# Shaping a nanobody's interface with a CopG-like protein

The starting design was a 124-residue nanobody (VHH) set against a CopG-like ribbon-helix-helix domain-containing protein from Cyanobacteriota. All structures and effects on binding described here were computed, not measured.

Target sequence: MIKTATRENQVKLTVSVPPSLHVLLRSWALCEGRELTSVVLQCVELSIRQLKSNGSIPSAAIRNYETACDERLAIGGL

Starting nanobody: QVQLQESGGGLVQAGGSLRLSCAASEHIFIIIAEGWFRQAPGKEREFVAAISYSGRVTYYADSVKGRFTISRDNAKRTQYLQMSSLKPEDTAVYYCAAKGIFAGRKGSEDGLYWGQGTQVTVSS

Here is the predicted structure of the unmutated complex.
Amino acid sequence: MIKTATRENQVKLTVSVPPSLHVLLRSWALCEGRELTSVVLQCVELSIRQLKSNGSIPSAAIRNYETACDERLAIGGL
Amino acid sequence: QVQLQESGGGLVQAGGSLRLSCAASEHIFIIIAEGWFRQAPGKEREFVAAISYSGRVTYYADSVKGRFTISRDNAKRTQYLQMSSLKPEDTAVYYCAAKGIFAGRKGSEDGLYWGQGTQVTVSS
């Protein structure tokens, strides 16, 4: 039984970054009126797209991701 | 920014078939699943079908099960909805949707991207 759309559960990922990088990311977010998290996730997404397109991400990692997506849809839909 | 574009809608007689397509304007990064919703005049938007990123898991609303088939072509960044045995009750605007991992990108607030819709009209 699938609902019209479901919210994806989130997990927290914690990293330490150099202070200067933090300033850049925070300033970027402020200039665009966005949350810091939104800017960081954009950067991660763009990097993953590039690395995936040039084959830099190991196939096993991609397969594990695909399995997770299959399981997610099976229990909750979009 | 990512945009989804539906095509393939139109007017068809009851019992007929149509194939809807949904193409992304650029590569949506890692996505979780894609799907279709529809909305008839005066009714709420309802779920139609979904397919996982791998293509191995599909899910359908009871009202279309056995008549509609969802598929995707990752190389073309396109998903398809094959509709067969169409009924007048299937008349609606059909919207494609994609759920990516990315939140906060322009065109997406929570990783959910929507198309603009394509009209399907089934005459008796």

Residues are numbered sequentially along each chain, not by an antibody scheme. In CDR1, Phe29 lay against target Glu45 and Arg49, and Ile30 against target Ile48 and Tyr65. CDR2 surrounded target Asp70, with hydrogen bonds from Ser52 and Ser54 and a salt bridge from Arg56, while its Ala50 and Val57 covered target Leu73. In CDR3, Lys99 hydrogen-bonded to the backbone of target Thr6, and Phe102 rested on target Leu41 and Glu45.

Each round mutated the parent sequence, meaning the best design so far, and was judged against it.

## Contacts across the three loops

Round 1 put leucine in place of Ile30 and serine in place of Lys99. In models of the complex, the variant bound about as favorably as the parent sequence. The nanobody shifted, and Leu30 exchanged target Ile48 for Lys52 while adding a backbone hydrogen bond to target Tyr65. The short Ser99 made no lasting contact. Gains and losses may have cancelled, and neither mutation was kept.

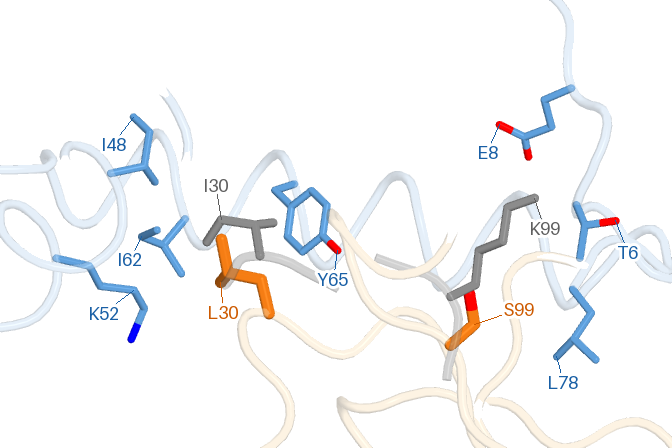
Leucine in place of Ile30 and serine in place of Lys99, with old side chains gray, new ones orange, and target residues including Thr6, Ile48, Lys52 and Tyr65 blue. Here and below, any dashes link polar atoms that lie close in one sampled model; the text follows the consensus of the predictions, so the two can differ.

Round 2 put valine in place of Phe29 and asparagine in place of Ser54. In the computational screen, the pair was predicted to weaken binding greatly, and it was dropped. The variant could not be placed reliably on the target. Valine has less reach toward target Glu45 and Arg49, and asparagine may not reproduce serine's hydrogen bond to target Asp70, so either could have been responsible.

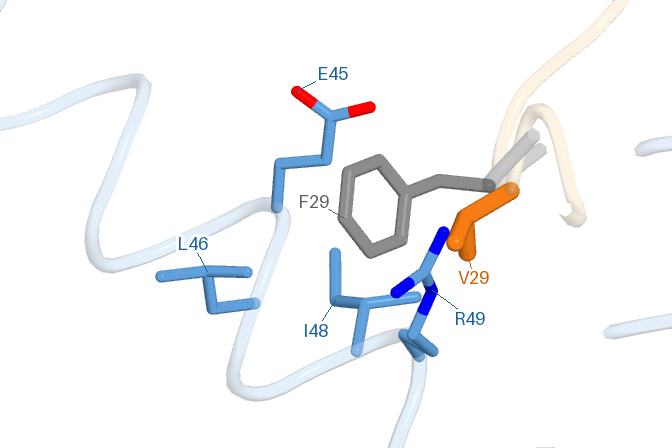
Valine in place of Phe29, with target Glu45, Ile48 and Arg49.

## CDR2 and position 102 of CDR3

Round 3 combined serine in place of Tyr53 with leucine in place of Phe102. Together they made predicted binding little different, and the parent sequence stayed. Tyr53 had hydrogen-bonded to target Lys52 and lain against target Tyr65, Glu66 and Cys69, of which serine kept only Cys69. Leu102 just grazed target Leu41. New contacts elsewhere, such as binder Tyr59 against target Leu73, may have compensated.

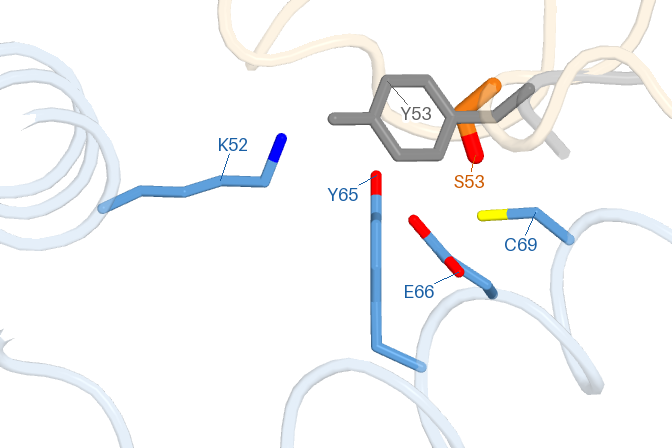
Serine in place of Tyr53, with target Lys52, Tyr65, Glu66 and Cys69.

Round 4 paired histidine in place of Ile51 with leucine in place of Phe102. Where these mutations were made, predicted affinity slipped, and the pair was set aside. No dependable model of the complex emerged. Ile51 had only brushed target Leu73, so its direct contacts explained little; a polar ring there might instead disturb the support beneath CDR2.

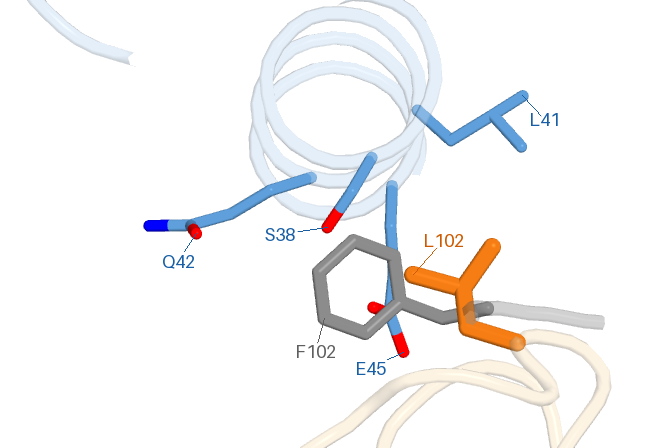
Leucine in place of Phe102, with target Ser38, Leu41, Gln42 and Glu45.

Round 5 tested leucine in place of Phe102 alone. Modelled binding of the target improved, and this variant became the parent sequence. Whereas the ring had rested on target Leu41 and Glu45, leucine settled against target Ser38 and Gln42, perhaps fitting that surface more easily. CDR1 also adjusted, with His27 gaining a backbone hydrogen bond to target Arg49. By comparison, Ser53 appeared to have cancelled this benefit in round 3, and His51 to have outweighed it in round 4.

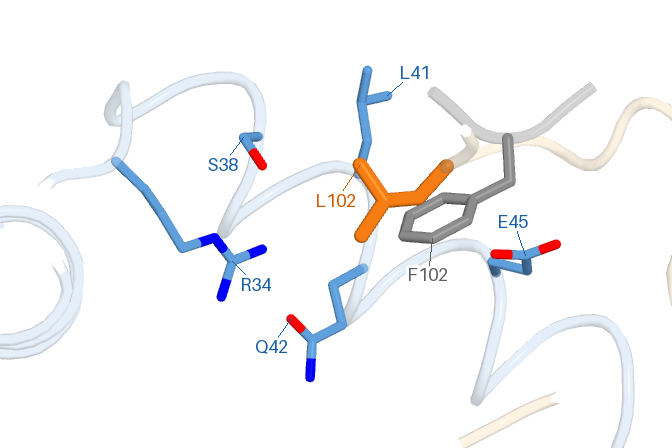
Leucine in place of Phe102, with target Arg34, Ser38, Leu41, Gln42 and Glu45.

## Around target Tyr65 and Asp70

Round 6 introduced threonine in place of Ile31. The mutant was computationally classed as affinity-reducing and was not kept. Isoleucine had made only glancing contact with target Tyr65, and threonine did the same with target Tyr65 and Cys69. These contacts did not explain the decline, though the loss of a salt bridge between binder Arg56 and target Glu66 may have contributed.

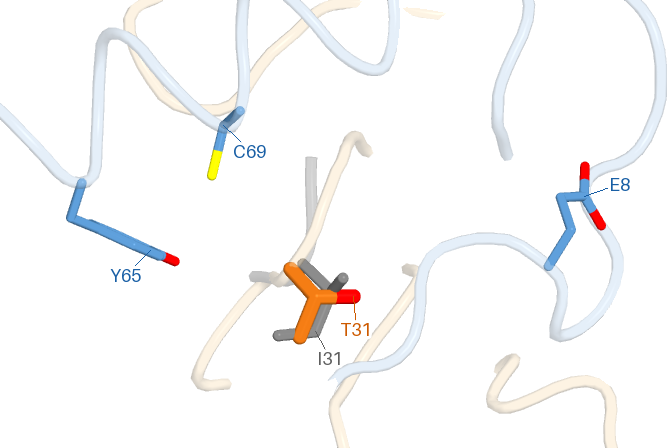
Threonine in place of Ile31, with target Glu8, Tyr65 and Cys69.

Round 7 put tryptophan in place of Phe29 and valine in place of Ser52. In the modelling, this variant bound far less favorably than the parent sequence and was discarded. Its position on the target was uncertain. Tryptophan may have been too large where Phe29 met target Ile48 and Tyr65, and valine lacks the hydroxyl that Ser52 offered to target Asp70.

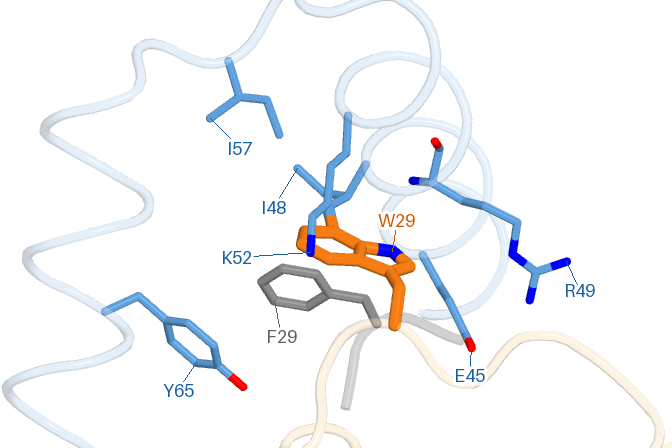
Tryptophan in place of Phe29, with target Ile48, Arg49, Lys52 and Tyr65.

Round 8 tried arginine in place of Tyr53. The screen predicted weaker binding, so tyrosine stayed. Arginine still lay against target Tyr65 and Cys69, but it brought a positive charge close to target Lys52, where tyrosine had presented a neutral ring. Repulsion was a plausible cause, and binder Arg56 again lost its salt bridge to target Glu66.

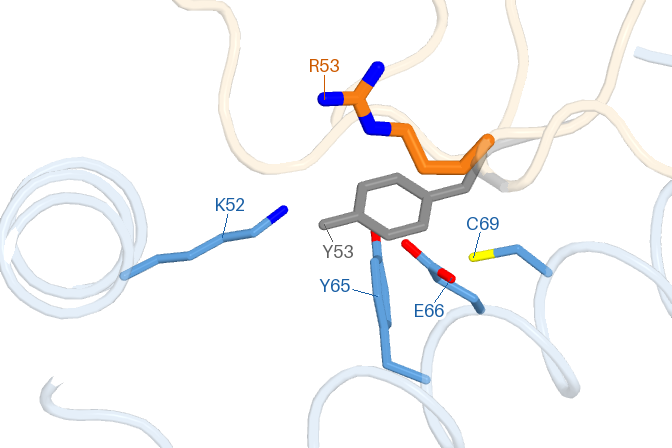
Arginine in place of Tyr53, with target Lys52, Tyr65, Glu66 and Cys69.

Round 9 combined glycine in place of Ser52 with arginine in place of Ile101. The pair made predicted binding much weaker and was rejected. With no trustworthy bound arrangement, only the old contacts offered clues. Glycine removed the side chain that bonded to target Asp70, while arginine put a long, charged group where isoleucine had fitted against target Leu41 and Glu45.

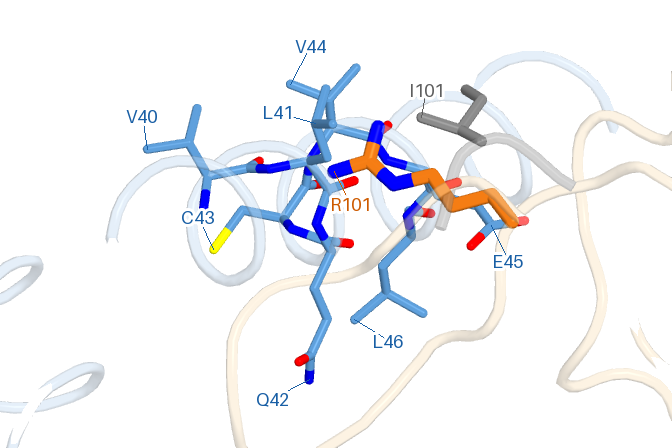
Arginine in place of Ile101, laid onto the parent's pose, with target Leu41, Gln42, Val44 and Glu45.

Round 10 put tryptophan in place of Tyr53 and phenylalanine back in place of Leu102. With these mutations, computed affinity fell, and the parent sequence stood. The new contacts could not be assigned with confidence. Undoing round 5 probably cost something, so the effect of a larger ring beside target Lys52 and Tyr65 remained unresolved.

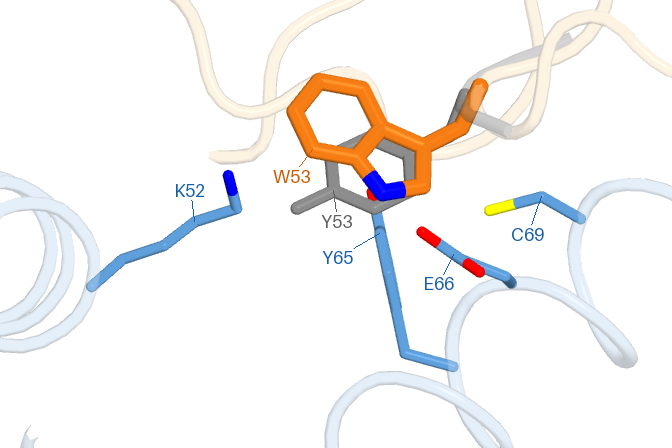
Tryptophan in place of Tyr53, with target Lys52, Tyr65, Glu66 and Cys69.

Round 11 paired asparagine in place of Ser52 with tyrosine in place of Gly111. Predicted binding deteriorated sharply, and neither was retained. The models gave no convincing complex. Asparagine can form hydrogen bonds but may not fit serine's space beside target Asp70 and Leu73. Gly111 had no regular contact with the target, although a bulky ring there could have reshaped CDR3.

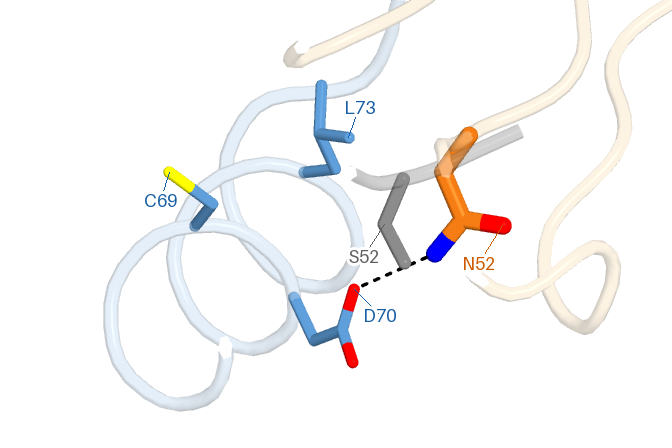
Asparagine in place of Ser52, with target Cys69, Asp70 and Leu73.

Round 12 tested leucine in place of Arg56. The prediction classed this mutant as strongly affinity-reducing, and arginine remained. Arg56 had formed salt bridges with target Glu66 and Asp70, which uncharged leucine cannot do. Although the mutant's placement was unreliable, this single mutation suggested that the acidic patch needed a positive partner.

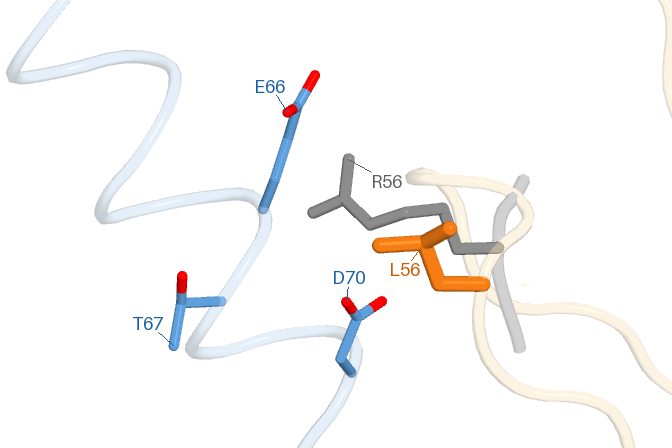
Leucine in place of Arg56, with target Glu66, Thr67 and Asp70.

## CDR1 and its neighboring loops

Round 13 put threonine in place of Ile28 and glutamine in place of Ile32. In models of the complex, the variant bound more favorably than the parent sequence and replaced it. Ile28 had skimmed target Glu45 and Arg49, whereas threonine sat against target Ser53. Ile32 had met target Glu8, Arg72 and Leu73, whereas glutamine met target Cys69.

The nanobody also shifted. Its Phe29 left target Ile48 and Tyr65, its Ile30 moved onto target Lys52 and Tyr65, and its Ile31 regained a backbone hydrogen bond to that tyrosine. Removing hydrophobic side chains from charged surroundings may have helped, but neither mutation was tested alone.

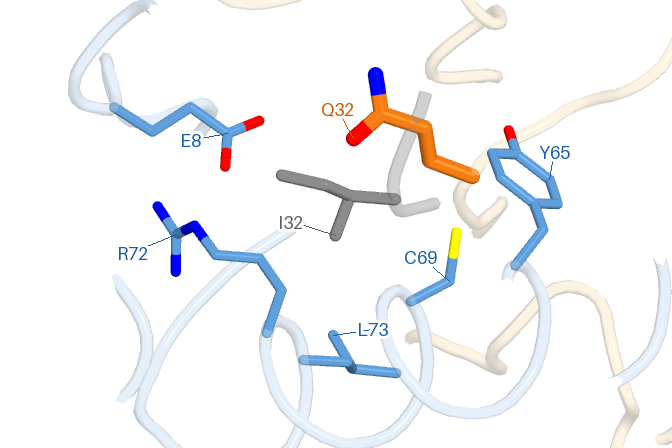
Glutamine in place of Ile32, with target Glu8, Cys69, Arg72 and Leu73.

Round 14 combined tyrosine in place of Arg56 with serine in place of Lys99. The screen predicted a large loss of binding, and both were dropped. No credible binding arrangement was found. Serine removed a lysine that lay against target Leu78 but also near the like charge of target Arg72. Tyrosine could not replace the salt bridges to target Glu66 and Asp70, which seemed the likelier problem given round 12.

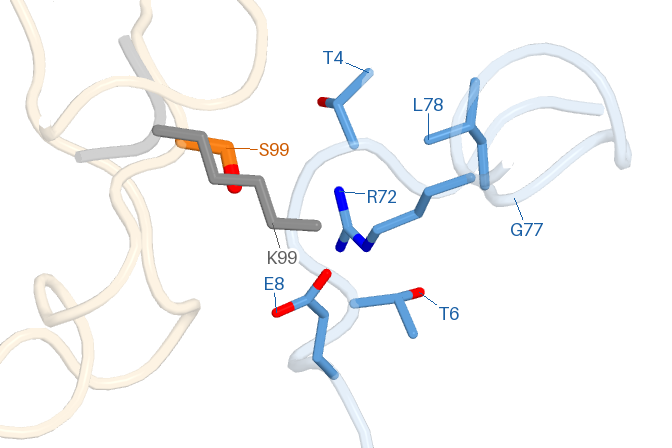
Serine in place of Lys99, with target Thr6, Arg72 and Leu78.

Round 15 put threonine in place of Ile31 and glycine in place of Ala103. Together they made predicted binding much stronger, and both entered the parent sequence. Local contacts did not explain this: Thr31 kept the backbone hydrogen bond to target Tyr65, and Gly103, like alanine, scarcely reached target Glu8. Elsewhere, binder Thr28 gained a hydrogen bond to target Arg49, binder Ile30 closed against that arginine, and binder Ala33 met target Leu73. Thr31 had been unfavorable in round 6, so the difference could have come from Gly103, the remodelled CDR1, or their combination.

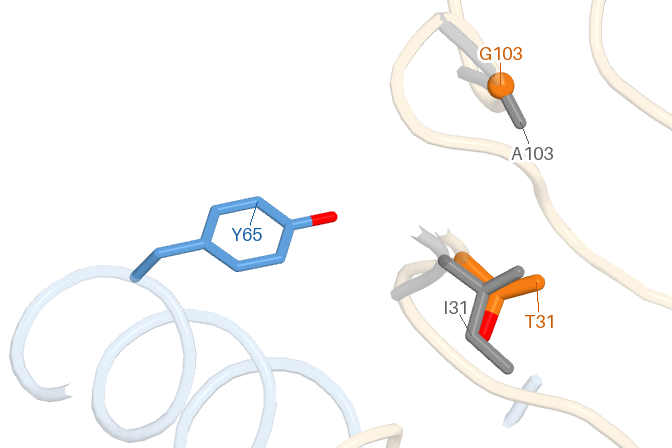
Threonine in place of Ile31 and glycine in place of Ala103, with target Tyr65.

Round 16 paired serine in place of Tyr53 with tyrosine in place of Glu109. Where these mutations were made, predicted affinity was roughly preserved, and the parent sequence was retained. Ser53 lost the hydrogen bond to target Lys52 and made only faint contacts, while binder Arg56 lost its bridge to target Glu66. Glu109 had hardly reached target Arg7, but Tyr109 lay against target Gln10, possibly offsetting those losses.

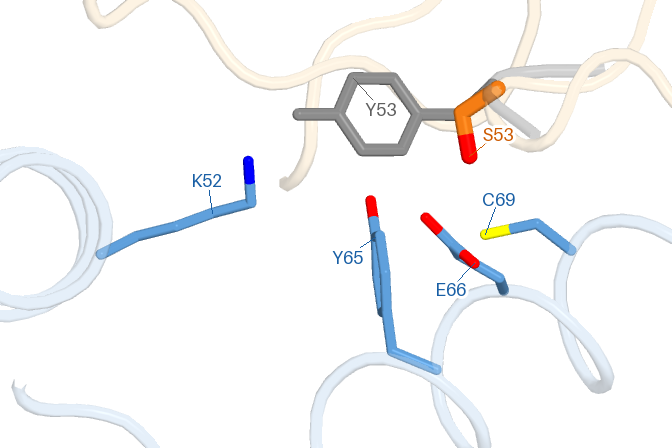
Serine in place of Tyr53, with target Lys52, Tyr65, Glu66 and Cys69.

## The whole interface

The best design came from round 15 and was predicted to bind far better than the start, with a confidently modelled interface. It carried threonine in place of both Ile28 and Ile31, glutamine in place of Ile32, leucine in place of Phe102 and glycine in place of Ala103.

Final nanobody: QVQLQESGGGLVQAGGSLRLSCAASEHTFITQAEGWFRQAPGKEREFVAAISYSGRVTYYADSVKGRFTISRDNAKRTQYLQMSSLKPEDTAVYYCAAKGILGGRKGSEDGLYWGQGTQVTVSS

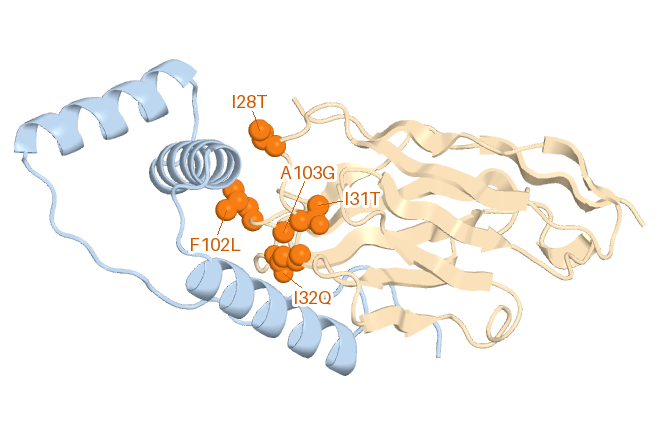
The final complex, with the target pale blue, the binder pale orange and the side chains that differ from the start as orange spheres.

The predictions favored a binder that met the target's acidic Glu66 and Asp70 with positively charged Arg56, and bonded to Asp70 through small hydroxyl side chains at 52 and 54. Every variant that altered one of these three positions fared far worse, though only Arg56 was mutated alone. Nearby, binder Ala33, Phe37, Ala50 and Val57, none of them varied, gave hydrophobic cover to the patch formed by target Leu73 and Leu78.

At binder position 102, beside target Leu41 and Glu45, the models preferred leucine to phenylalanine. In CDR1 they favored a combination of hydrophobic Ile30, against target Ile48 and Tyr65, with polar Thr28, Thr31 and Gln32, accompanied by Gly103 in CDR3. Those mutations are best carried together, since Thr31 alone weakened predicted binding in an earlier parent. Neutral Tyr53 suited target Lys52, and serine there only broke even alongside a second mutation.

The predictions argued against removing the charge at binder position 56, adding a positive charge at 53 or placing histidine at 51. Less certainly, they also disfavored replacing Ser52, Ser54 or Phe29.